# Mutating a nanobody against ribosomal silencing factor RsfS

The target is ribosomal silencing factor RsfS, from the Terrabacteria group.

Target sequence: MTERLGQVLKALQNCLLTDIRIYDFRGFSPFFDFQILASAQNERQVHAAISHLQEGLVDEKIDHIEGLESSRWLLFDLGDILLHVLHKEEREYYQFEKLFIGREEIQVGDGTL

Starting nanobody, numbered sequentially along the chain: QVQLVESGGGSVQAGGSLRLSCVASGDTFSNYNFGWFRQAPGKEREGVAALLRLLGKGYYADSVKGRFTVSLDNAKNTVYLQMNSLKPEDTALYYCAAWDKYSLGVGNNNEPYYWGQGTQVTVSA

Here is the predicted structure of the unmutated complex.
Amino acid sequence: MTERLGQVLKALQNCLLTDIRIYDFRGFSPFFDFQILASAQNERQVHAAISHLQEGLVDEKIDHIEGLESSRWLLFDLGDILLHVLHKEEREYYQFEKLFIGREEIQVGDGTL
Amino acid sequence: QVQLVESGGGSVQAGGSLRLSCVASGDTFSNYNFGWFRQAPGKEREGVAALLRLLGKGYYADSVKGRFTVSLDNAKNTVYLQMNSLKPEDTALYYCAAWDKYSLGVGNNNEPYYWGQGTQVTVSA
Repeated sequence: MTERLGQVLKALQNCLLTDIRIYDFRGFSPFFDFQILASAQNERQVHAAISHLQEGLVDEKIDHIEGLESSRWLLFDLGDILLHVLHKEEREYYQFEKLFIGREEIQVGDGTL
Repeated sequence: QVQLVESGGGSVQAGGSLRLSCVASGDTFSNYNFGWFRQAPGKEREGVAALLRLLGKGYYADSVKGRFTVSLDNAKNTVYLQMNSLKPEDTALYYCAAWDKYSLGVGNNNEPYYWGQGTQVTVSA
């Protein structure tokens, strides 16, 4: 677990984001090391994640933010980490976990990374 | 179903440049991500560069970052790989690949559903 993952996870936990899942793409993708999924309860929380993550990731450069589905799905390019912040409805609709079949899921709940 | 035809391969000395082209046909170009993969003799095929439509930018393997650039021309249904500062280690058969734009898992050999036949790049010392 990298120090960057820990910083990102802490920032997400300080937001009102839920159902955080981390997938290890090392060995499957030469472009990203990790993809992270997080759910927001409403459109306001999705939009608010931009400023909250920028504040919480002071030492982390956010290279790009792409807004999809009328900003109900934000993609944050953090370099080696691709972060998805999704309205809970889009989270259920796209079922990204099925796209990540075969990737190792990193456990979040014990506070160690 | 999309068909992919690569061109632009050849021989070049180390430090040189080549531009690969991949013309796509047979389906709607904007529905796909595109990527470049390569396979050297005796090695597994590896991802080199990808252009992910939902993110609108190119992504690169560490070994080529800063030297290679992937791009699109939507009017010509063509994907490019600009390869600069070439090294002998870049010698390989280069493939264009395409996969559904909603698939964000990039880079393993089983994810692209459509492949070109490849174009050879040879870099001499």

All structures and effects on binding described here are computed predictions, not measurements.

## 1. L54H

The binder's Leu54, in CDR2, rests against target Leu68 and Trp73. What happens when it becomes histidine?

Prediction: The variant ranks lower than its parent, the starting design, and cannot be placed reliably on the target. A polar ring probably suits these hydrophobic strand residues less well than leucine.

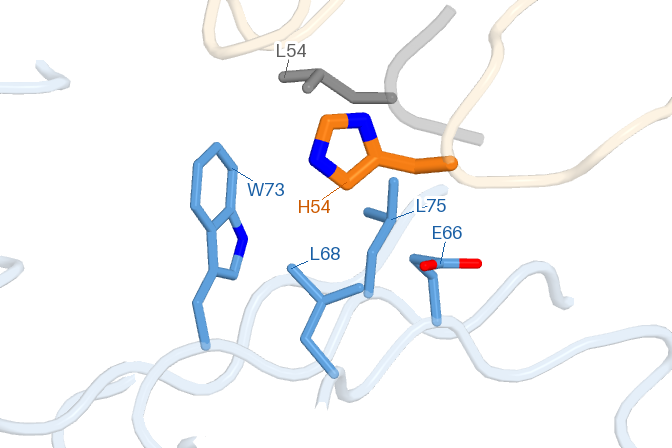
L54H beside target Leu68, Trp73 and Leu75, with the old side chain gray, the new one orange and the target's residues blue. These views use one predicted model apiece and draw its polar contacts as dashes; some don't hold up in repeat predictions, and the text doesn't count them.

## 2. L55Y

Next along CDR2, Leu55 touches target Leu75 and Leu82. How does tyrosine fare here?

Prediction: Binding is predicted to weaken, and no dependable pose emerges. The larger ring may fit poorly against the two leucines.

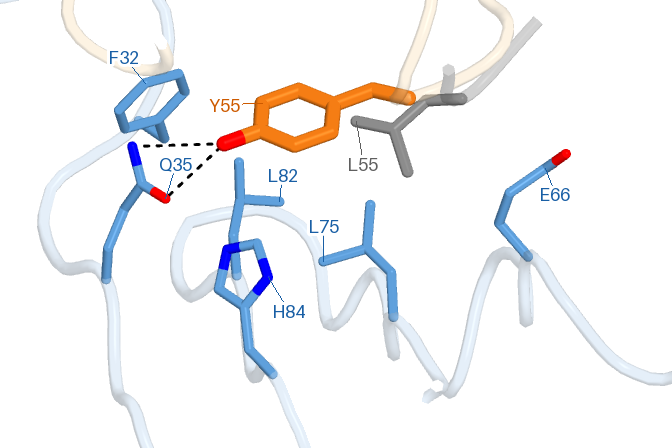
L55Y near target Phe32, Leu75 and Leu82.

## 3. G105A

Gly105, in CDR3, only grazes target Phe25 and Gln35. What does adding a methyl group do?

Prediction: The modelled interface improves, and G105A becomes the parent. Ala105 meets target Phe25 and Phe100, probably filling hydrophobic space that glycine leaves empty. Elsewhere, binder Lys57 gains a salt bridge to target Asp63, while binder Ala61 loses contact with target Pro30.

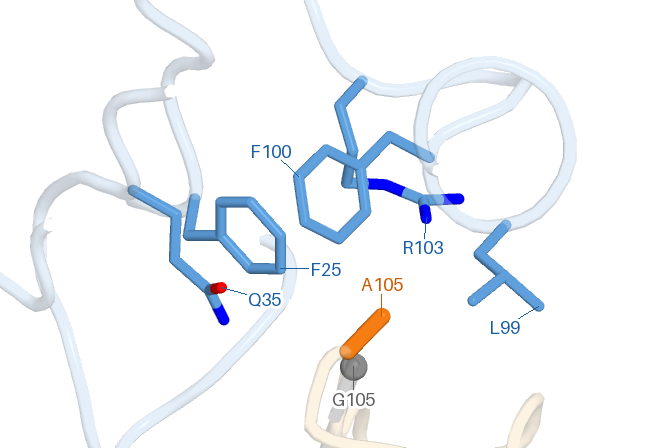
G105A among target Phe25, Gln35, Leu99 and Phe100.

## 4. L54H

In the G105A parent, Leu54 touches target Leu68, Trp73 and Leu75. What does histidine do in this setting?

Prediction: This variant ranks far lower, again without a trustworthy pose. The CDR3 change does not offset what is likely a loss of hydrophobic packing.

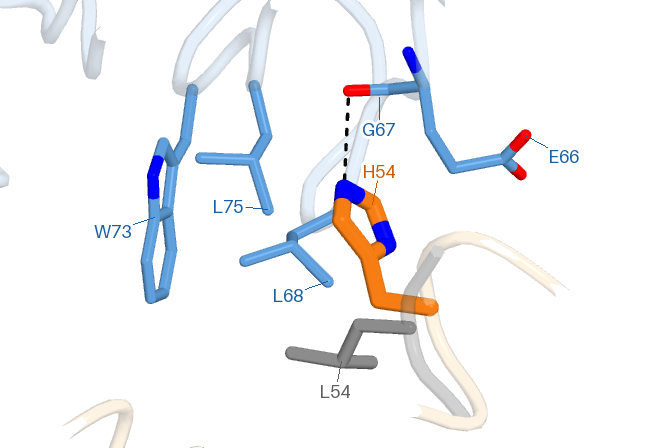
L54H near target Leu68, Trp73 and Leu75.

## 5. S103N

The binder's Ser103, in CDR3, has no consistent contact with the target. Does asparagine change the ranking?

Prediction: The variant is predicted to bind more tightly, so S103N/G105A is the new parent. Asn103 reaches target Leu99, on a helix, and binder Ala105 now touches that leucine too. The longer side chain may help seat CDR3 against the helix.

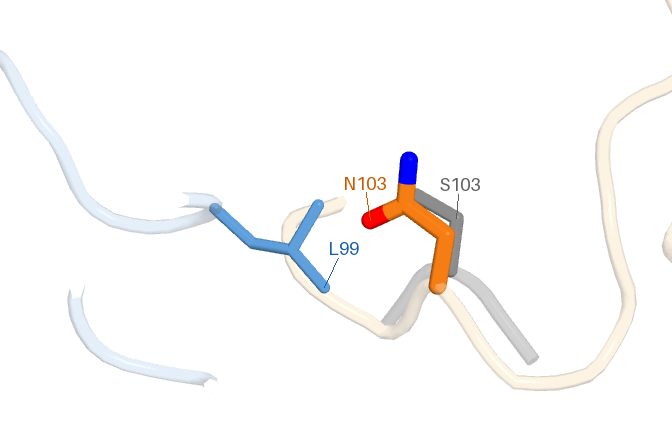
S103N beside target Leu99.

## 6. L52R

Leu52, in CDR2, lies against target Phe32. What follows from putting arginine here?

Prediction: The modelled interface deteriorates sharply, and the binder's placement becomes uncertain. A long, charged side chain is probably hard to accommodate on this hydrophobic surface.

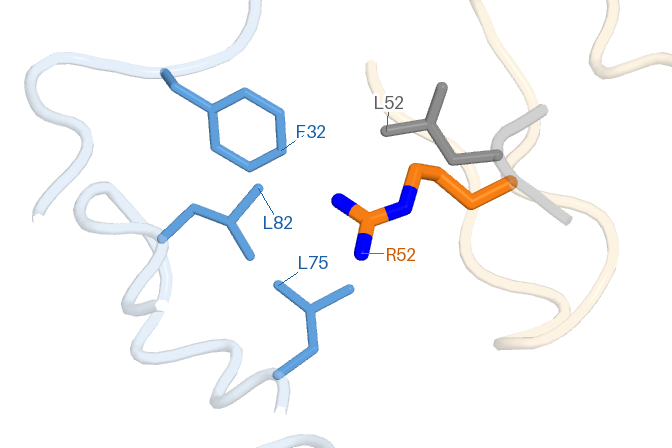
L52R, overlaid on the parent's pose, with target Phe32, Leu75 and Leu82.

## 7. K57H

Lys57, in CDR2, forms salt bridges with target Asp63 and Asp77. How does histidine compare?

Prediction: It ranks lower. His57 hydrogen-bonds to Asp77, but both salt bridges disappear, as does the contact between binder Asn103 and target Leu99. Shorter and mostly uncharged, histidine is likely a poorer partner for two carboxylates.

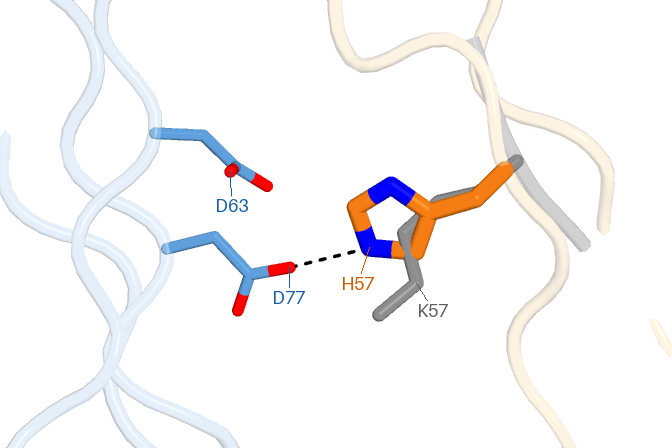
K57H with target Asp63 and Asp77.

## 8. A105P

The binder's Ala105 touches target Phe25, Leu99 and Phe100. What is the effect of proline?

Prediction: Much weaker binding is expected. Pro105 keeps only the Phe25 contact. Its ring restricts the backbone, which may turn this part of CDR3 away from the helix carrying Leu99 and Phe100.

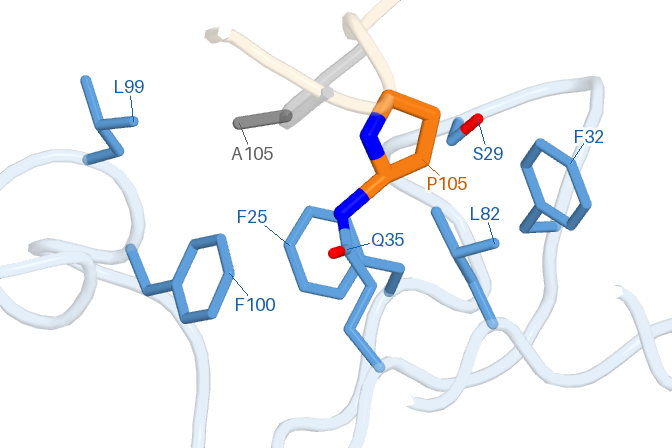
A105P among target Phe25, Gln35, Leu99 and Phe100.

## 9. L55F

Binder Leu55 still sits against target Leu75 and Leu82. How does phenylalanine, an aromatic with no hydroxyl, perform?

Prediction: The modelled interface deteriorates. Phe55 retains both leucines, touches target Asp77 and makes a backbone hydrogen bond to target His64. However, binder Leu52 and Tyr59 lose target Phe32, and binder Asn103 loses target Leu99. The ring seems to gain its contacts by displacing other parts of the binder.

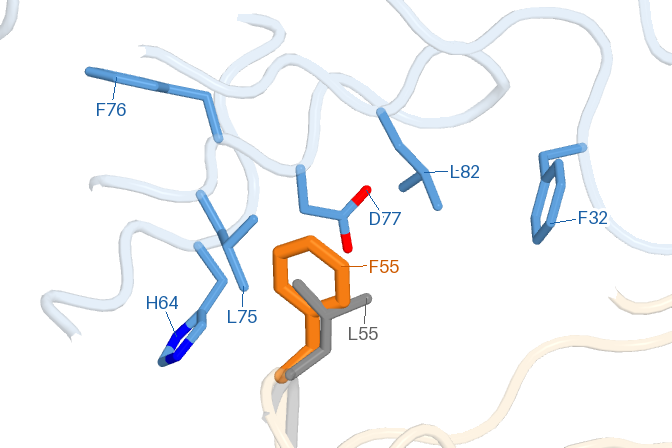
L55F with target Phe32, His64, Leu75, Asp77 and Leu82.

## 10. V106W

Val106, in CDR3, touches target Phe31 and hydrogen-bonds through its backbone to target Ser29. What happens with tryptophan?

Prediction: The variant ranks below the parent. Trp106 spreads over target Ser29, Pro30 and Phe31, but the hydrogen bond is gone. Binder Asn108 also loses its backbone bond to target Phe28, and binder Asn103 leaves target Leu99. The bulk probably disturbs the close pairing between CDR3 and this target loop.

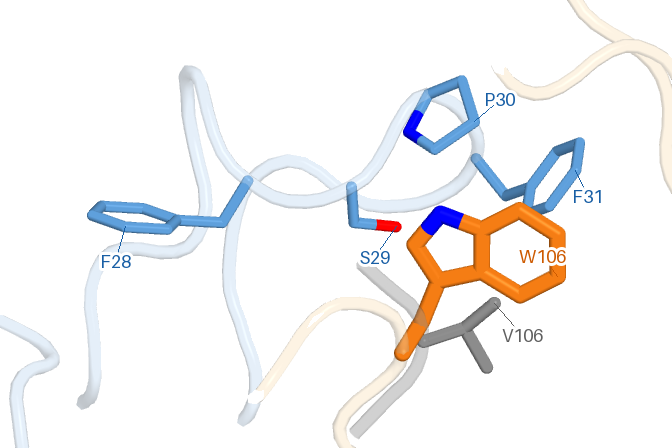
V106W along target Phe28, Ser29, Pro30 and Phe31.

## 11. L55Y

With S103N/G105A in place, Leu55 contacts target Leu75 and Leu82. How does tyrosine fare in this parent?

Prediction: It is predicted to bind far more weakly. Tyr55 keeps both leucines, reaches target Phe32 and His84, and hydrogen-bonds to target Gln35. Yet binder Leu104 trades target Leu75 and Leu82 for Phe96, and binder Asn103 loses target Leu99, while binder Asn108 gains target Pro30. Tyrosine appears to crowd Leu104 off the surface that it shares with position 55.

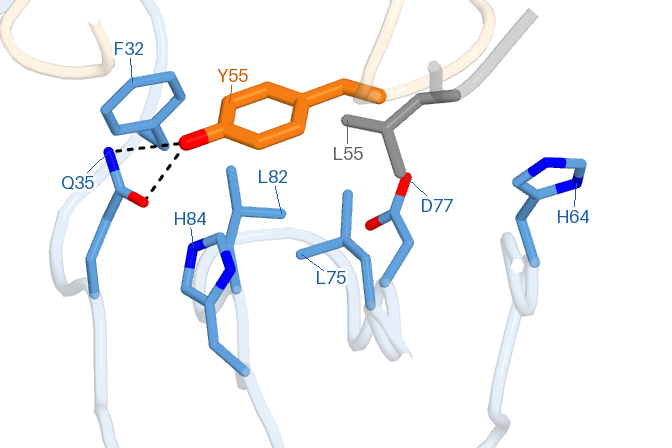
L55Y with target Phe32, Gln35, Leu75, Leu82 and His84.

## 12. L55P

What if Leu55, with its contacts to target Leu75 and Leu82, becomes proline?

Prediction: The ranking falls steeply. Pro55 holds only Leu75, while binder Leu52 loses target Phe32 and binder Leu104 loses target Leu82. Binder Lys57, Tyr59 and Val106 add contacts with target Asp77, Leu82 and Phe32, respectively. These shifts suggest that the short, rigid residue forces a less favorable arrangement.

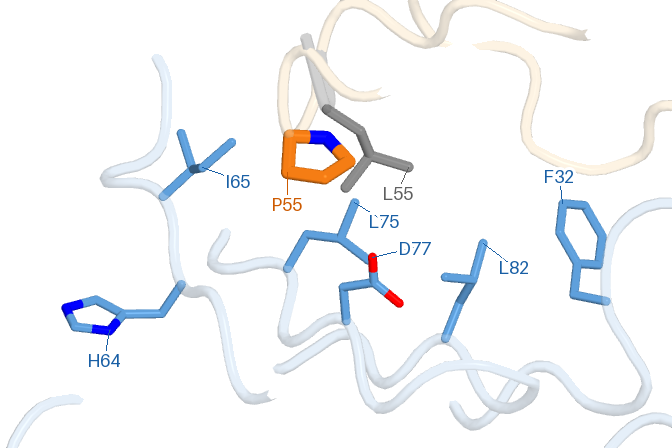
L55P near target Phe32, Leu75, Asp77 and Leu82.

## 13. L55S

How does a small, polar serine compare with Leu55 against target Leu75 and Leu82?

Prediction: Predicted binding is far weaker, with no reliable docking position. Serine probably leaves the hydrophobic patch uncovered. Together, the variants at this position point to a need for leucine's size and shape as well as its nonpolar character.

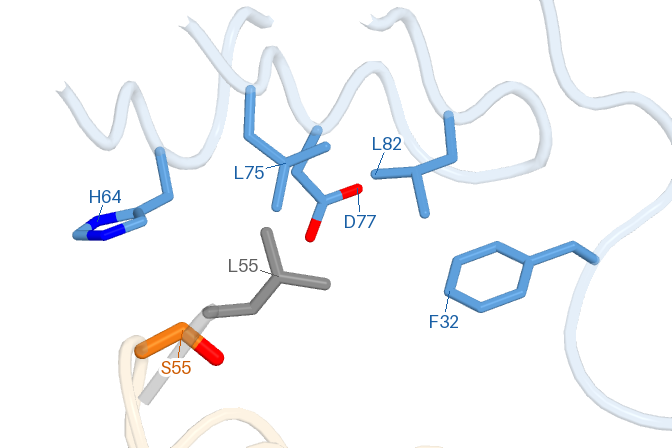
L55S, overlaid on the parent's pose, near target Phe32, Leu75 and Leu82.

## 14. L52P

Binder Leu52 contacts target Phe32. What does proline do at this position?

Prediction: The variant ranks far lower. Pro52 makes no lasting contact with the target and may also distort CDR2. As with arginine, losing leucine's fit against Phe32 is a plausible cost.

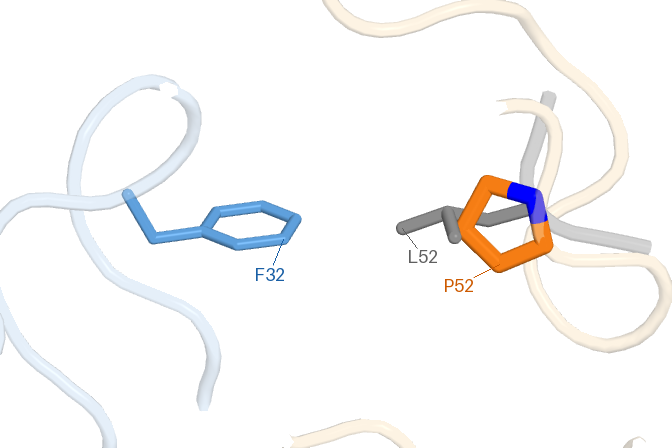
L52P with target Phe32.

## 15. L54V

In the current parent, Leu54 touches target Trp73 and Leu75. What is the effect of shortening it to valine?

Prediction: The ranking is essentially unchanged, and the parent keeps leucine. Val54 contacts target Leu68 instead. Set beside the histidine variants, this suggests that an aliphatic side chain matters more here than its exact length.

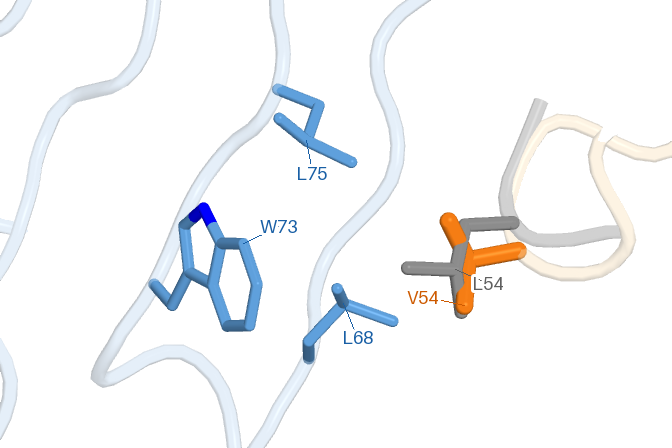
L54V beside target Leu68, Trp73 and Leu75.

## 16. A105V

Binder Ala105 lies against target Phe25, Leu99 and Phe100. How does the larger, branched valine compare?

Prediction: Modelled binding stays about the same, so alanine remains. Val105 keeps Leu99 and Phe100 and exchanges Phe25 for target Phe28. The site seems to accept either small aliphatic residue, with no reward for the extra bulk.

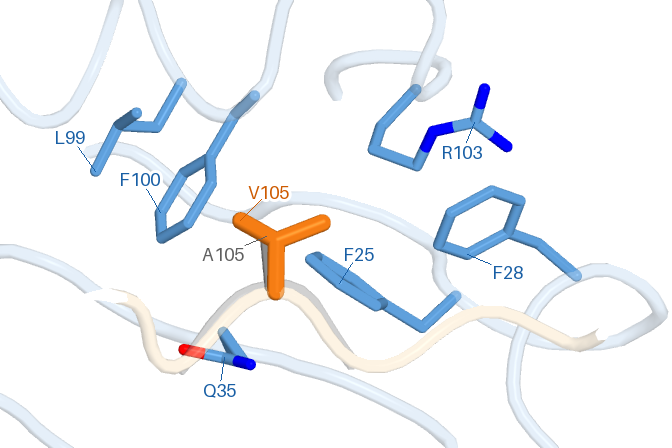
A105V among target Phe25, Phe28, Leu99 and Phe100.

## 17. N103L

The binder's Asn103 touches target Leu99. What happens when it becomes leucine?

Prediction: The modelled interface deteriorates. Leu103 still touches Leu99, but binder Ala105 no longer does. The contacts do not fully explain the result, though asparagine may support a better loop shape. A hydrophobic neighbor does not always call for a hydrophobic side chain.

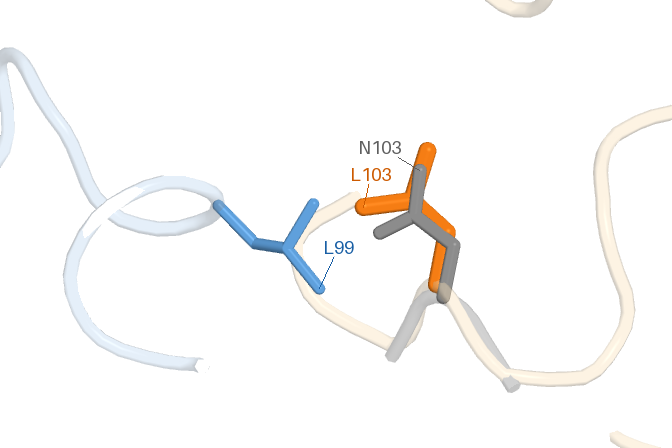
N103L beside target Leu99.

## 18. G107L

Gly107, in CDR3, merely brushes target Phe28 and Ser29. What does a leucine side chain do here?

Prediction: The variant ranks higher and is carried forward. Leu107 nestles against target Phe25, Phe28 and Arg103, probably covering hydrophobic surface that glycine cannot reach. Binder Leu55 also gains a backbone hydrogen bond to target His64, and binder Asn108 now touches target Pro30.

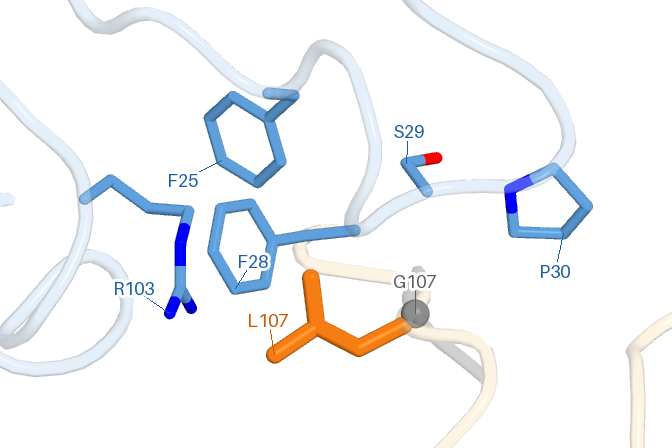
G107L with target Phe25, Phe28, Ser29, Pro30 and Arg103.

## What RsfS wants from a binder

The best design is S103N/G105A/G107L. It ranks far higher than the starting nanobody, and its predicted interface is moderately confident.

Final sequence: QVQLVESGGGSVQAGGSLRLSCVASGDTFSNYNFGWFRQAPGKEREGVAALLRLLGKGYYADSVKGRFTVSLDNAKNTVYLQMNSLKPEDTALYYCAAWDKYNLAVLNNNEPYYWGQGTQVTVSA

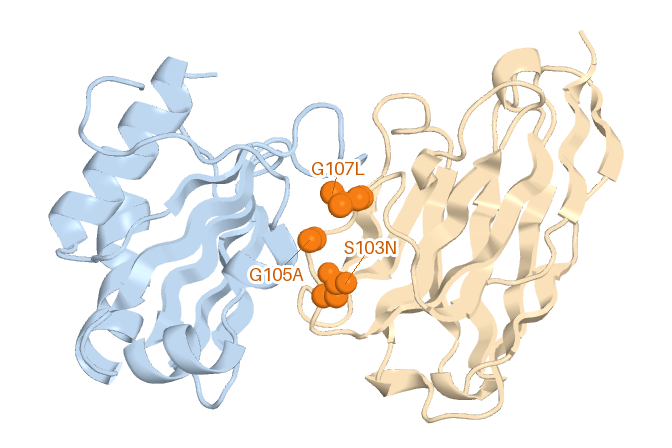
The whole final complex, with the target pale blue, the binder pale orange and the side chains that differ from the start as orange spheres.

In CDR2, the predictions favor aliphatic side chains: Leu52 against target Phe32, leucine or valine at 54 near target Leu68 and Trp73, and Leu55 on target Leu75 and Leu82. They also favor a positive Lys57 opposite target Asp77. Binder Tyr59 contacts target Phe31, Phe32 and Asp77, and binder Leu104 shares Leu55's patch, though neither is tested by mutation.

In CDR3, where all the gains arise, they favor giving side chains to positions that scarcely reach the target: asparagine at 103 beside target Leu99, alanine or valine at 105 against target Leu99 and Phe100, and leucine at 107 against target Phe25 and Phe28. Keeping Val106 preserves the backbone hydrogen bonds to target Ser29 and Phe28.

The predictions disfavor proline at binder positions 52, 55 and 105, arginine at 52, histidine at 54 or 57, serine at 55 and leucine at 103. They also disfavor large aromatics at 55 and 106, which add local contacts while costing others across the interface.